Shaping a minibinder for ribose 5-phosphate isomerase B

This site on bacterial ribose 5-phosphate isomerase B mixes exposed hydrophobic side chains with charges of both signs, spread over helices and loops. A binder has to cover the greasy parts while compensating any polar group it takes away from water. Our candidate is a helical minibinder of 68 residues. All structures and binding outcomes here are computed, not measured.

Target sequence: MRIGIGSDHRGFTLKEVLKNFLKKEGHQVVDFGTDSTNSVDYPDYAIPLAEAVARGELDRGILICNTGIGMSIAANKVKGVYAALVYHIDLASYSRLHNNSNVLCMGAEYTPPKKAEEIVKIWLKTSFEGGRHERRINKIRSYEKGEQ

Starting binder: SLSLKEQVYELLLREFKRNDDDDAPEDDTEADRRRKAARNRRKAAEYVRDLDAAGDLQSMADRRRARQ

Predicted structure:
């Protein structure tokens, strides 16, 4: 897959772990930064990555900050992006099965590297179920169109 | 000289401390700094454990040096 990955300074190290993992799994990885541990503002990374997913330039996005909450908020402002904040493996699965999430948000403070890799692996391999879940997502899509 | 595990551990400790210092409020207390240092030691150990189990310690060390 073509996968974008981004973080602020607190997510930088986990981003580097996941970038290496994704490359070893055979994915094409686009790194949106940050490139160091110097303090930065998370919307500067969340929004460009989310826009690339929304435009179809990327198949998926992964965003990491200290808690993941800020990344989730910022990414979800982009129409066509359905960002899931995931702290547990079950949520990685359910966010795909039920919510068709296309951006994964994680908190570096709370997600050890091995757990993060397991979350990402399951999230990338789990398919959307459709059916009643698509009907519900379509209500969100209709709301987004009314705000263009 | 430090082993690969010790090198990665120390790199991560420095990174985590820098993040804490950059985000610290002006009235940060000594107790707050000690609590953060203890947390950082736990986090760095988790990273070293997981990276070692995956065979990725050298890759992490190489990436950090290339960016520093």
């Amino acid at each position: 897959m073509r996968i974008g990955i981004g973080s602020d300074h607190r997510g930088f190290t986990l981003k580097e772990v996941l970038k290496n993992f994704l490359k070893k799994e055979g994915h094409q990885v686009v790194d949106f930064g940050t490139d160091s541990t110097n303090s930065v503002d998370y919307p500067d990374y969340a929004i460009p990555l989310a826009e690339a997913v929304a435009r179809g330039e990327l198949d998926r996005g992964i965003l990491i900050c200290n808690t993941g909450i800020g990344m989730s908020i910022a990414a979800n402002k982009v129409k066509g992006v359905y960002a899931a904040l995931v702290y547990h493996i079950d949520l990685a699965s359910y966010s795909r099965l039920h919510n068709n999430s296309n951006v994964l948000c994680m908190g570096a403070e709370y997600t050890p590297p091995k757990k993060a890799e397991e979350i990402v692996k399951i999230w990338l391999k789990t398919s959307f179920e459709g059916g009643r879940h698509e009907r519900r997502i379509n209500k969100i899509r209709s709301y987004e169109k009314g705000e263009q | 000289s430090l082993s690969l595990k010790e090198q990665v551990y120390e790199l991560l400790l420095r990174e985590f401390k820098r993040n804490d210092d950059d985000d610290a409020p002006e009235d940060d207390t000594e107790a707050d700094r000690r609590r953060k240092a203890a947390r950082n030691r736990r986090k760095a150990a988790e990273y070293v454990r997981d990276l070692d189990a995956a065979g990725d310690l050298q890759s992490m060390a190489d990436r950090r040096r290339a960016r520093q």

Each step mutates the baseline, meaning the best binder so far, and is judged against it.

We begin with alanine 54 to aspartate and arginine 67 to lysine. Ala54, on binder helix 2, grazes target Lys24; Arg67, on helix 3, lies against target Phe12 and pairs with Glu16, close to Lys19. In this binder, the mutations do not alter predicted binding, and neither is kept. Asp54 forms a salt bridge with target Lys114 but approaches Glu117, while Lys67 shifts to target Asp35. Gains and losses may cancel.

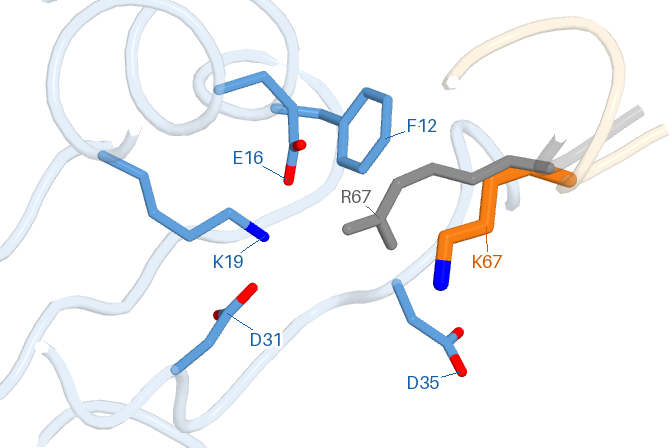
Arginine 67 to lysine, with the old side chain gray, the new one orange, and target Phe12, Glu16, Lys19 and Asp35 blue. Only one of the repeated predictions is pictured each time, with dashes for its possible hydrogen bonds; only those that persist from model to model count as bonds in the text.

Next is leucine 12 to tyrosine, on helix 1, where the leucine just reaches target Thr13. By the model's reckoning, this variant binds more weakly than the baseline. It cannot be placed reliably on the target, so crowding by the larger ring is only a guess.

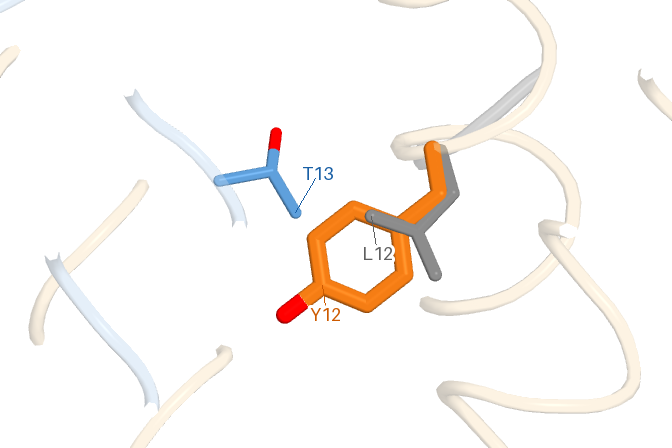
Leucine 12 to tyrosine, beside target Thr13.

Lysine 43 to tyrosine replaces a helix 2 residue that pairs with target Glu109. With tyrosine in place, the binder is predicted to underperform the baseline. No dependable arrangement emerges to show whether the missing charge or the added ring is responsible.

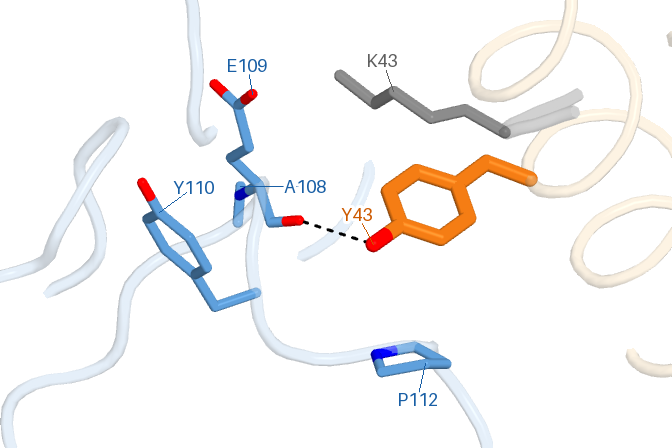
Lysine 43 to tyrosine, with target Ala108, Glu109, Tyr110 and Pro112.

Arginine 39 to valine comes with leucine 51 to glutamate, both on helix 2. Arg39 bridges to target Glu109 near Arg10, and Leu51 brushes target Val17. Together, the mutations reduce predicted binding. The geometry of the complex is uncertain, and neither can be singled out.

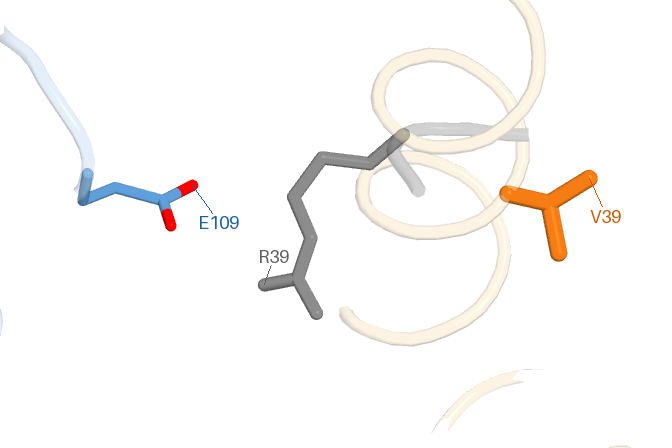
Arginine 39 to valine, superimposed on the baseline complex beside target Glu109.

Aspartate 56 to phenylalanine changes a helix 3 residue that hydrogen-bonds to target Asn20 and pairs with Lys24, near Glu117. The model rates this variant a weaker binder than the baseline. It finds no convincing placement, though a phenyl ring could make neither polar interaction, which may explain the loss.

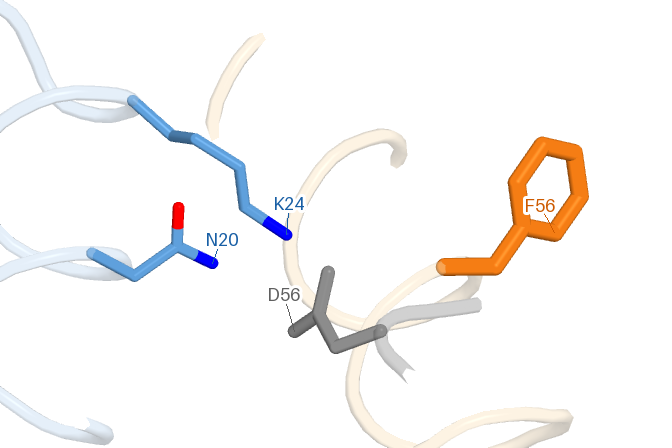
Aspartate 56 to phenylalanine, superimposed on the baseline complex with target Asn20 and Lys24.

Still on the starting design, we come to aspartate 50 to tyrosine. This helix 2 aspartate rests on target Pro113 and Lys114, hydrogen-bonding to the latter's backbone. With tyrosine in place, the binder far outperforms the baseline in the prediction, and the mutation is carried forward. Tyr50 spans target Val17, Pro113, Lys114 and Glu117, and hydrogen-bonds to Glu117. The ring probably covers nonpolar surface that aspartate cannot reach, while the hydroxyl suits the charged rim. Nearby, binder Tyr47 gains contact with target Leu14, and a backbone hydrogen bond links binder Ala54 to target Lys24.

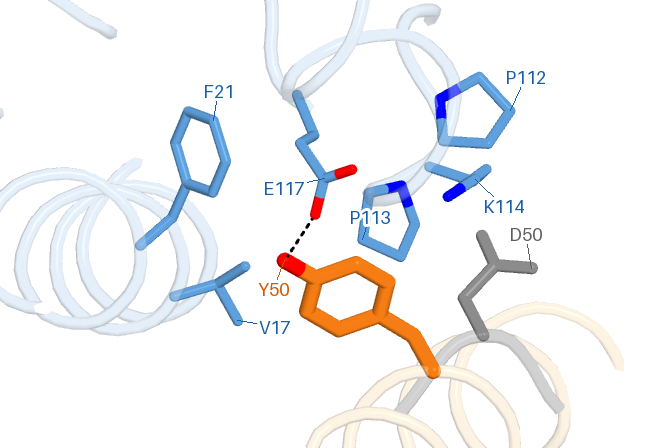
Aspartate 50 to tyrosine, among target Val17, Phe21, Pro113, Lys114 and Glu117.

Aspartate 22 to threonine alters a helix 1 residue that skims target Ser39. The mutation leaves predicted binding about the same and is set aside. Threonine makes equally little contact there, although binder Asp23 gains a hydrogen bond to target His9.

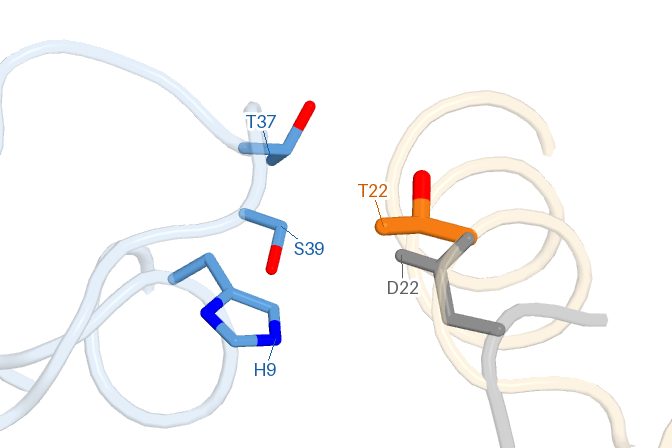
Aspartate 22 to threonine, with target His9, Thr37 and Ser39.

Lysine 43 to arginine revisits the salt bridge to target Glu109. By the model's reckoning, the variant is as good a binder as the baseline, which stays. Arg43 only grazes target Arg10, Ala108 and Glu109. The bridge therefore seems dispensable here, suggesting that tyrosine suffered from its shape or lack of charge.

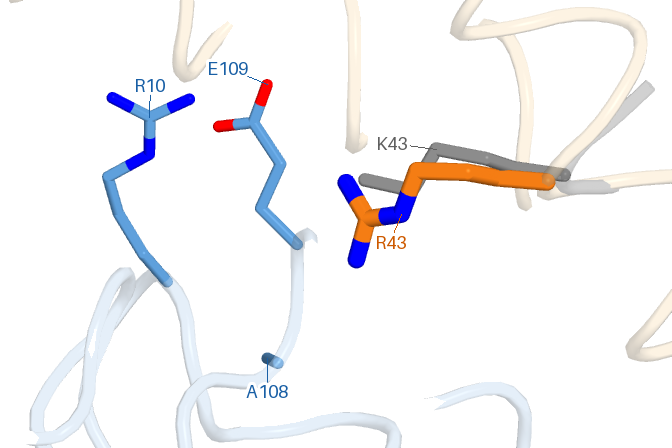
Lysine 43 to arginine, with target Arg10, Ala108 and Glu109.

The next step combines glutamate 46 to aspartate with arginine 63 to alanine. Glu46, on helix 2, touches target Pro112; Arg63, on helix 3, pairs with target Glu16 near Lys19. With both in place, the binder is predicted to match the baseline, and the pair is not adopted. The shorter side chains keep only marginal contact with their partners. Either both mutations matter little or their effects cancel.

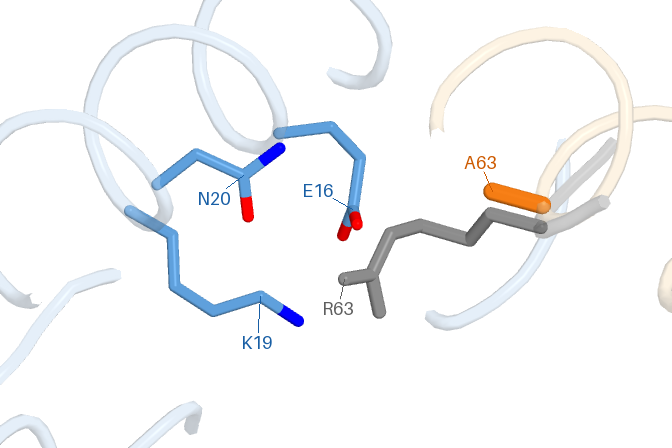
Arginine 63 to alanine, with target Glu16, Lys19 and Asn20.

Tyrosine 47 to leucine replaces a helix 2 ring lying across target Thr13, Leu14, Val17 and Pro113. In this binder, the mutation reduces predicted binding. Leucine retains target Thr13 and Pro113 but loses Leu14 and Val17, so the ring's reach probably matters more than hydrophobicity alone.

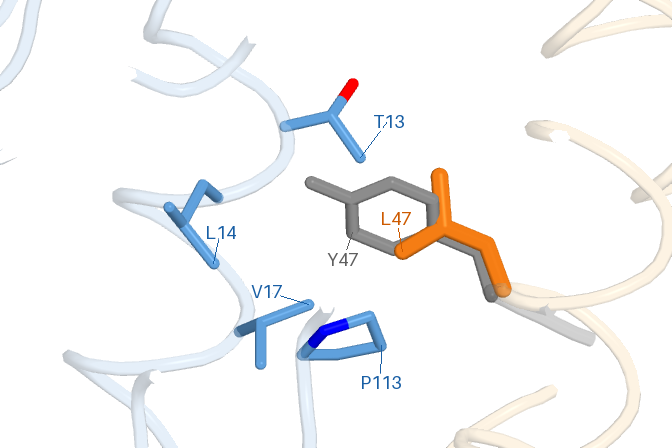
Tyrosine 47 to leucine, with target Thr13, Leu14, Val17 and Pro113.

Aspartate 23 to glutamate lengthens a helix 1 side chain paired with target Arg10. The model judges the variant as good as the baseline, so aspartate stays. Glu23 only brushes target His9 and Arg10, which suggests that this particular salt bridge contributes little.

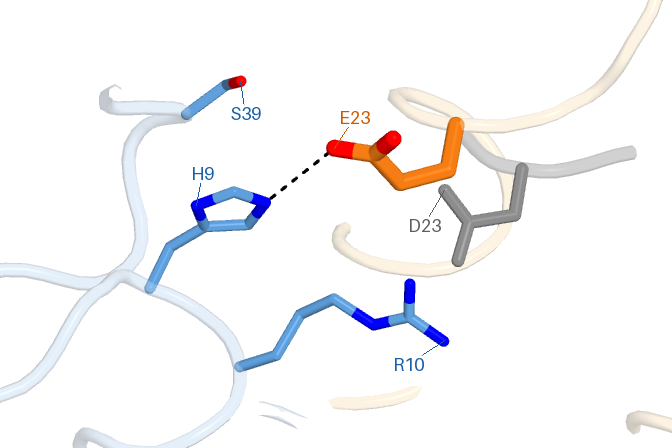
Aspartate 23 to glutamate, with target His9, Arg10 and Ser39.

Serine 59 to glycine removes a helix 3 side chain just touching target Asn20. With glycine in place, the binder is expected to match the baseline, and serine is retained. Gly59 has no persistent partner, but binder Asp56 picks up a hydrogen bond to target Asn20, perhaps compensating.

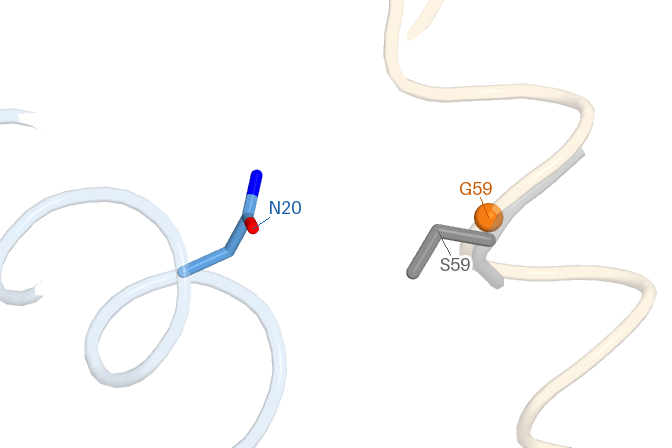
Serine 59 to glycine, beside target Asn20.

Tyrosine 47 to leucine now comes with arginine 67 to asparagine. Tyr47 covers the patch around target Val17, while Arg67 in this baseline lies along target Asp35 and Ser36, bonding to the Asp35 backbone. The combination lowers computed binding. Asn67 preserves that hydrogen bond, whereas Leu47 again loses target Leu14 and Val17. Given its effect alone, leucine is the likelier cause.

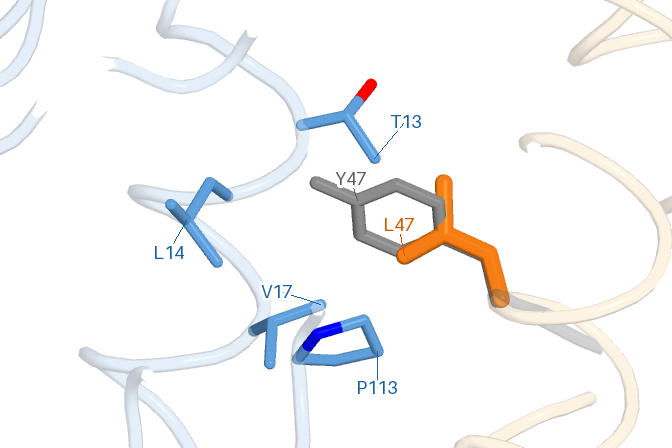
Tyrosine 47 to leucine in the double mutant, with target Thr13, Leu14, Val17 and Pro113.

Arginine 63 to alanine is then made alone, at the position paired with target Glu16 near Lys19. By the model's reckoning, this is a stronger binder, and it becomes the baseline. Ala63 sits against target Glu16, and binder Asn19, Asp23 and Glu46 gain packing with target His9, Arg10 and Pro113, respectively. Removing a bulky cation near a target lysine may let the binder settle better. By inference, shortening binder Glu46 masked this benefit earlier.

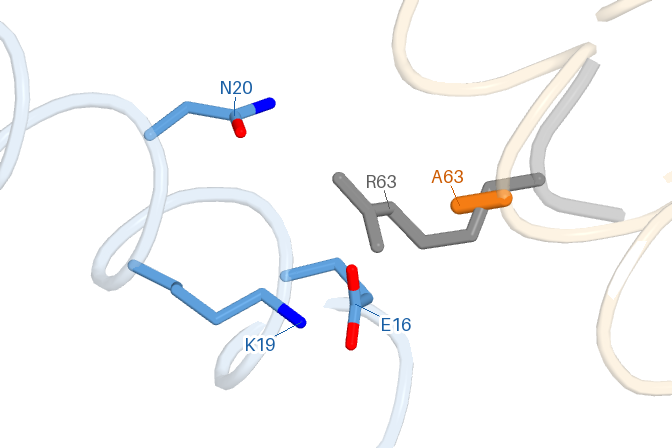
Arginine 63 to alanine alone, with target Glu16, Lys19 and Asn20.

Aspartate 22 to leucine changes a residue now skimming target Thr37 and Ser39. With leucine in place, the binder is predicted to outperform the baseline, and the mutation is kept. Leu22 nestles against target loop residues Asn38 and Ser39, while binder Arg18 and Asn19 gain hydrogen bonds to target Asn38 and Arg10, respectively. Since threonine made no difference earlier, the benefit probably comes from nonpolar reach more than from removing the charge.

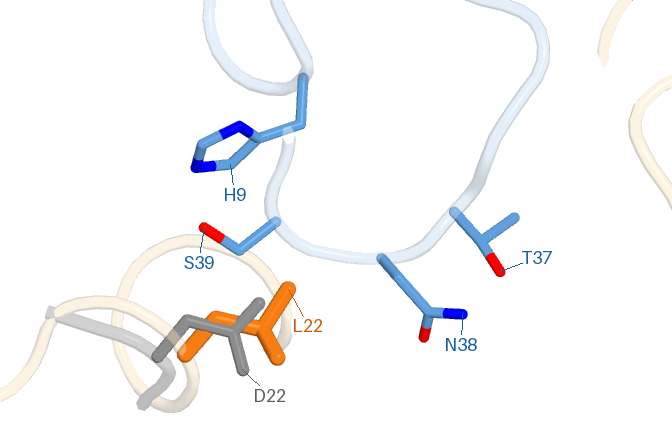
Aspartate 22 to leucine, with target His9, Thr37, Asn38 and Ser39.

Aspartate 20 to leucine makes the same exchange at a helix 1 position paired with target Arg10. In this binder, the mutation sharply reduces predicted binding. Leu20 finds no lasting contact, binder Asn19 loses its backbone hydrogen bond with target Arg10, and binder Arg18 releases target Thr37. The carboxylate appears to anchor this stretch of helix.

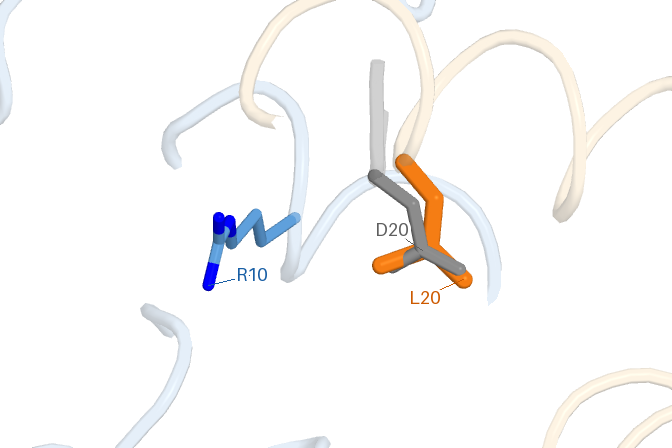
Aspartate 20 to leucine, beside target Arg10.

Serine 59 to glutamate accompanies arginine 64 to leucine on helix 3. Ser59 now hydrogen-bonds to target Asn20; Arg64 leans on target Phe12 and bonds to Thr13. The model rates the variant a stronger binder than the baseline, and both mutations are carried forward. Glu59 hardly reaches target Asn20, while Leu64 stays against target Phe12. Leucine may suit that aromatic surface because it has no charge to desolvate, but neither mutation is tested alone.

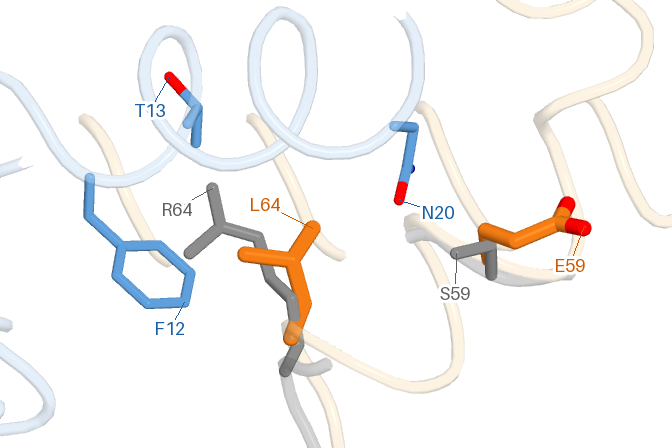
Arginine 64 to leucine and serine 59 to glutamate, with target Phe12, Thr13 and Asn20.

Phenylalanine 16 to tryptophan comes with alanine 54 to serine. Phe16, on helix 1, rests on target Thr13, and the Ala54 backbone bonds to target Lys24. With both in place, the binder matches the baseline in the prediction, and neither is kept. Trp16 adds a hydrogen bond to target Thr13 without evident benefit, and Ser54 preserves the backbone interaction.

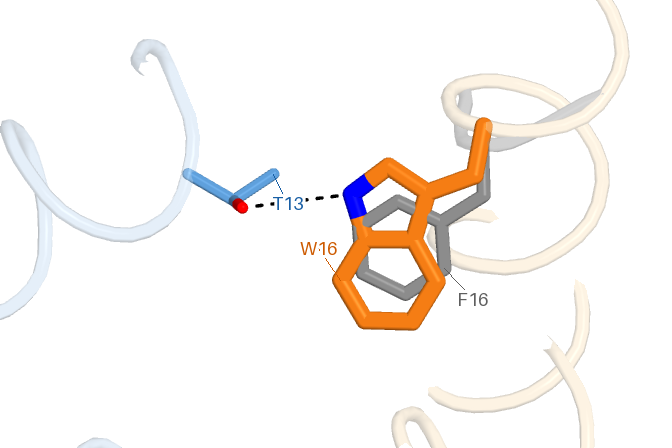
Phenylalanine 16 to tryptophan, beside target Thr13.

The best design overall carries Leu22, Tyr50, Glu59, Ala63 and Leu64. It is predicted to bind far better than the start, with a confidently modelled interface.

Final binder: SLSLKEQVYELLLREFKRNDDLDAPEDDTEADRRRKAARNRRKAAEYVRYLDAAGDLQEMADALRARQ

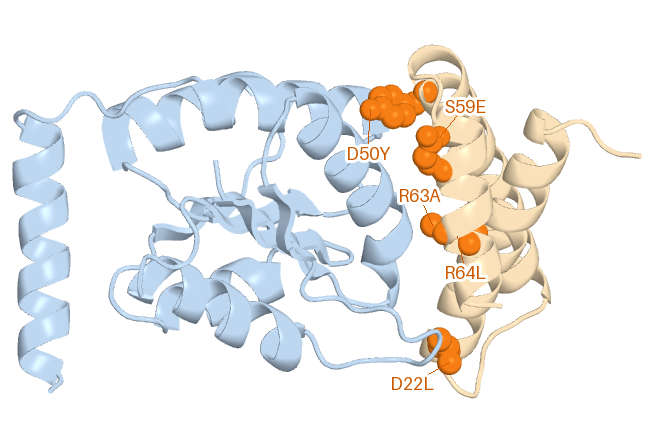
The final complex, with the target pale blue, the binder pale orange and side chains that differ from the start as orange spheres.

Above all, the predictions favor tyrosines at binder positions 47 and 50, covering target Val17 and Pro113, with Tyr50 also hydrogen-bonding to target Glu117. On helix 1 they favor aspartate at 20, facing target Arg10, and leucine at 22, against the target's Asn38 and Ser39. On helix 3 they favor a small residue at 63 and, as a pair, glutamate at 59 with leucine at 64, the latter against target Phe12.

Salt bridges appear unequal in value, since binder positions 23 and 43 tolerate like-charged replacements that loosen theirs. The predictions argue against shrinking binder Tyr47 to leucine, against the aromatic replacements tried at binder positions 12, 43 and 56, and most strongly against trading binder Asp20 for a hydrophobic side chain.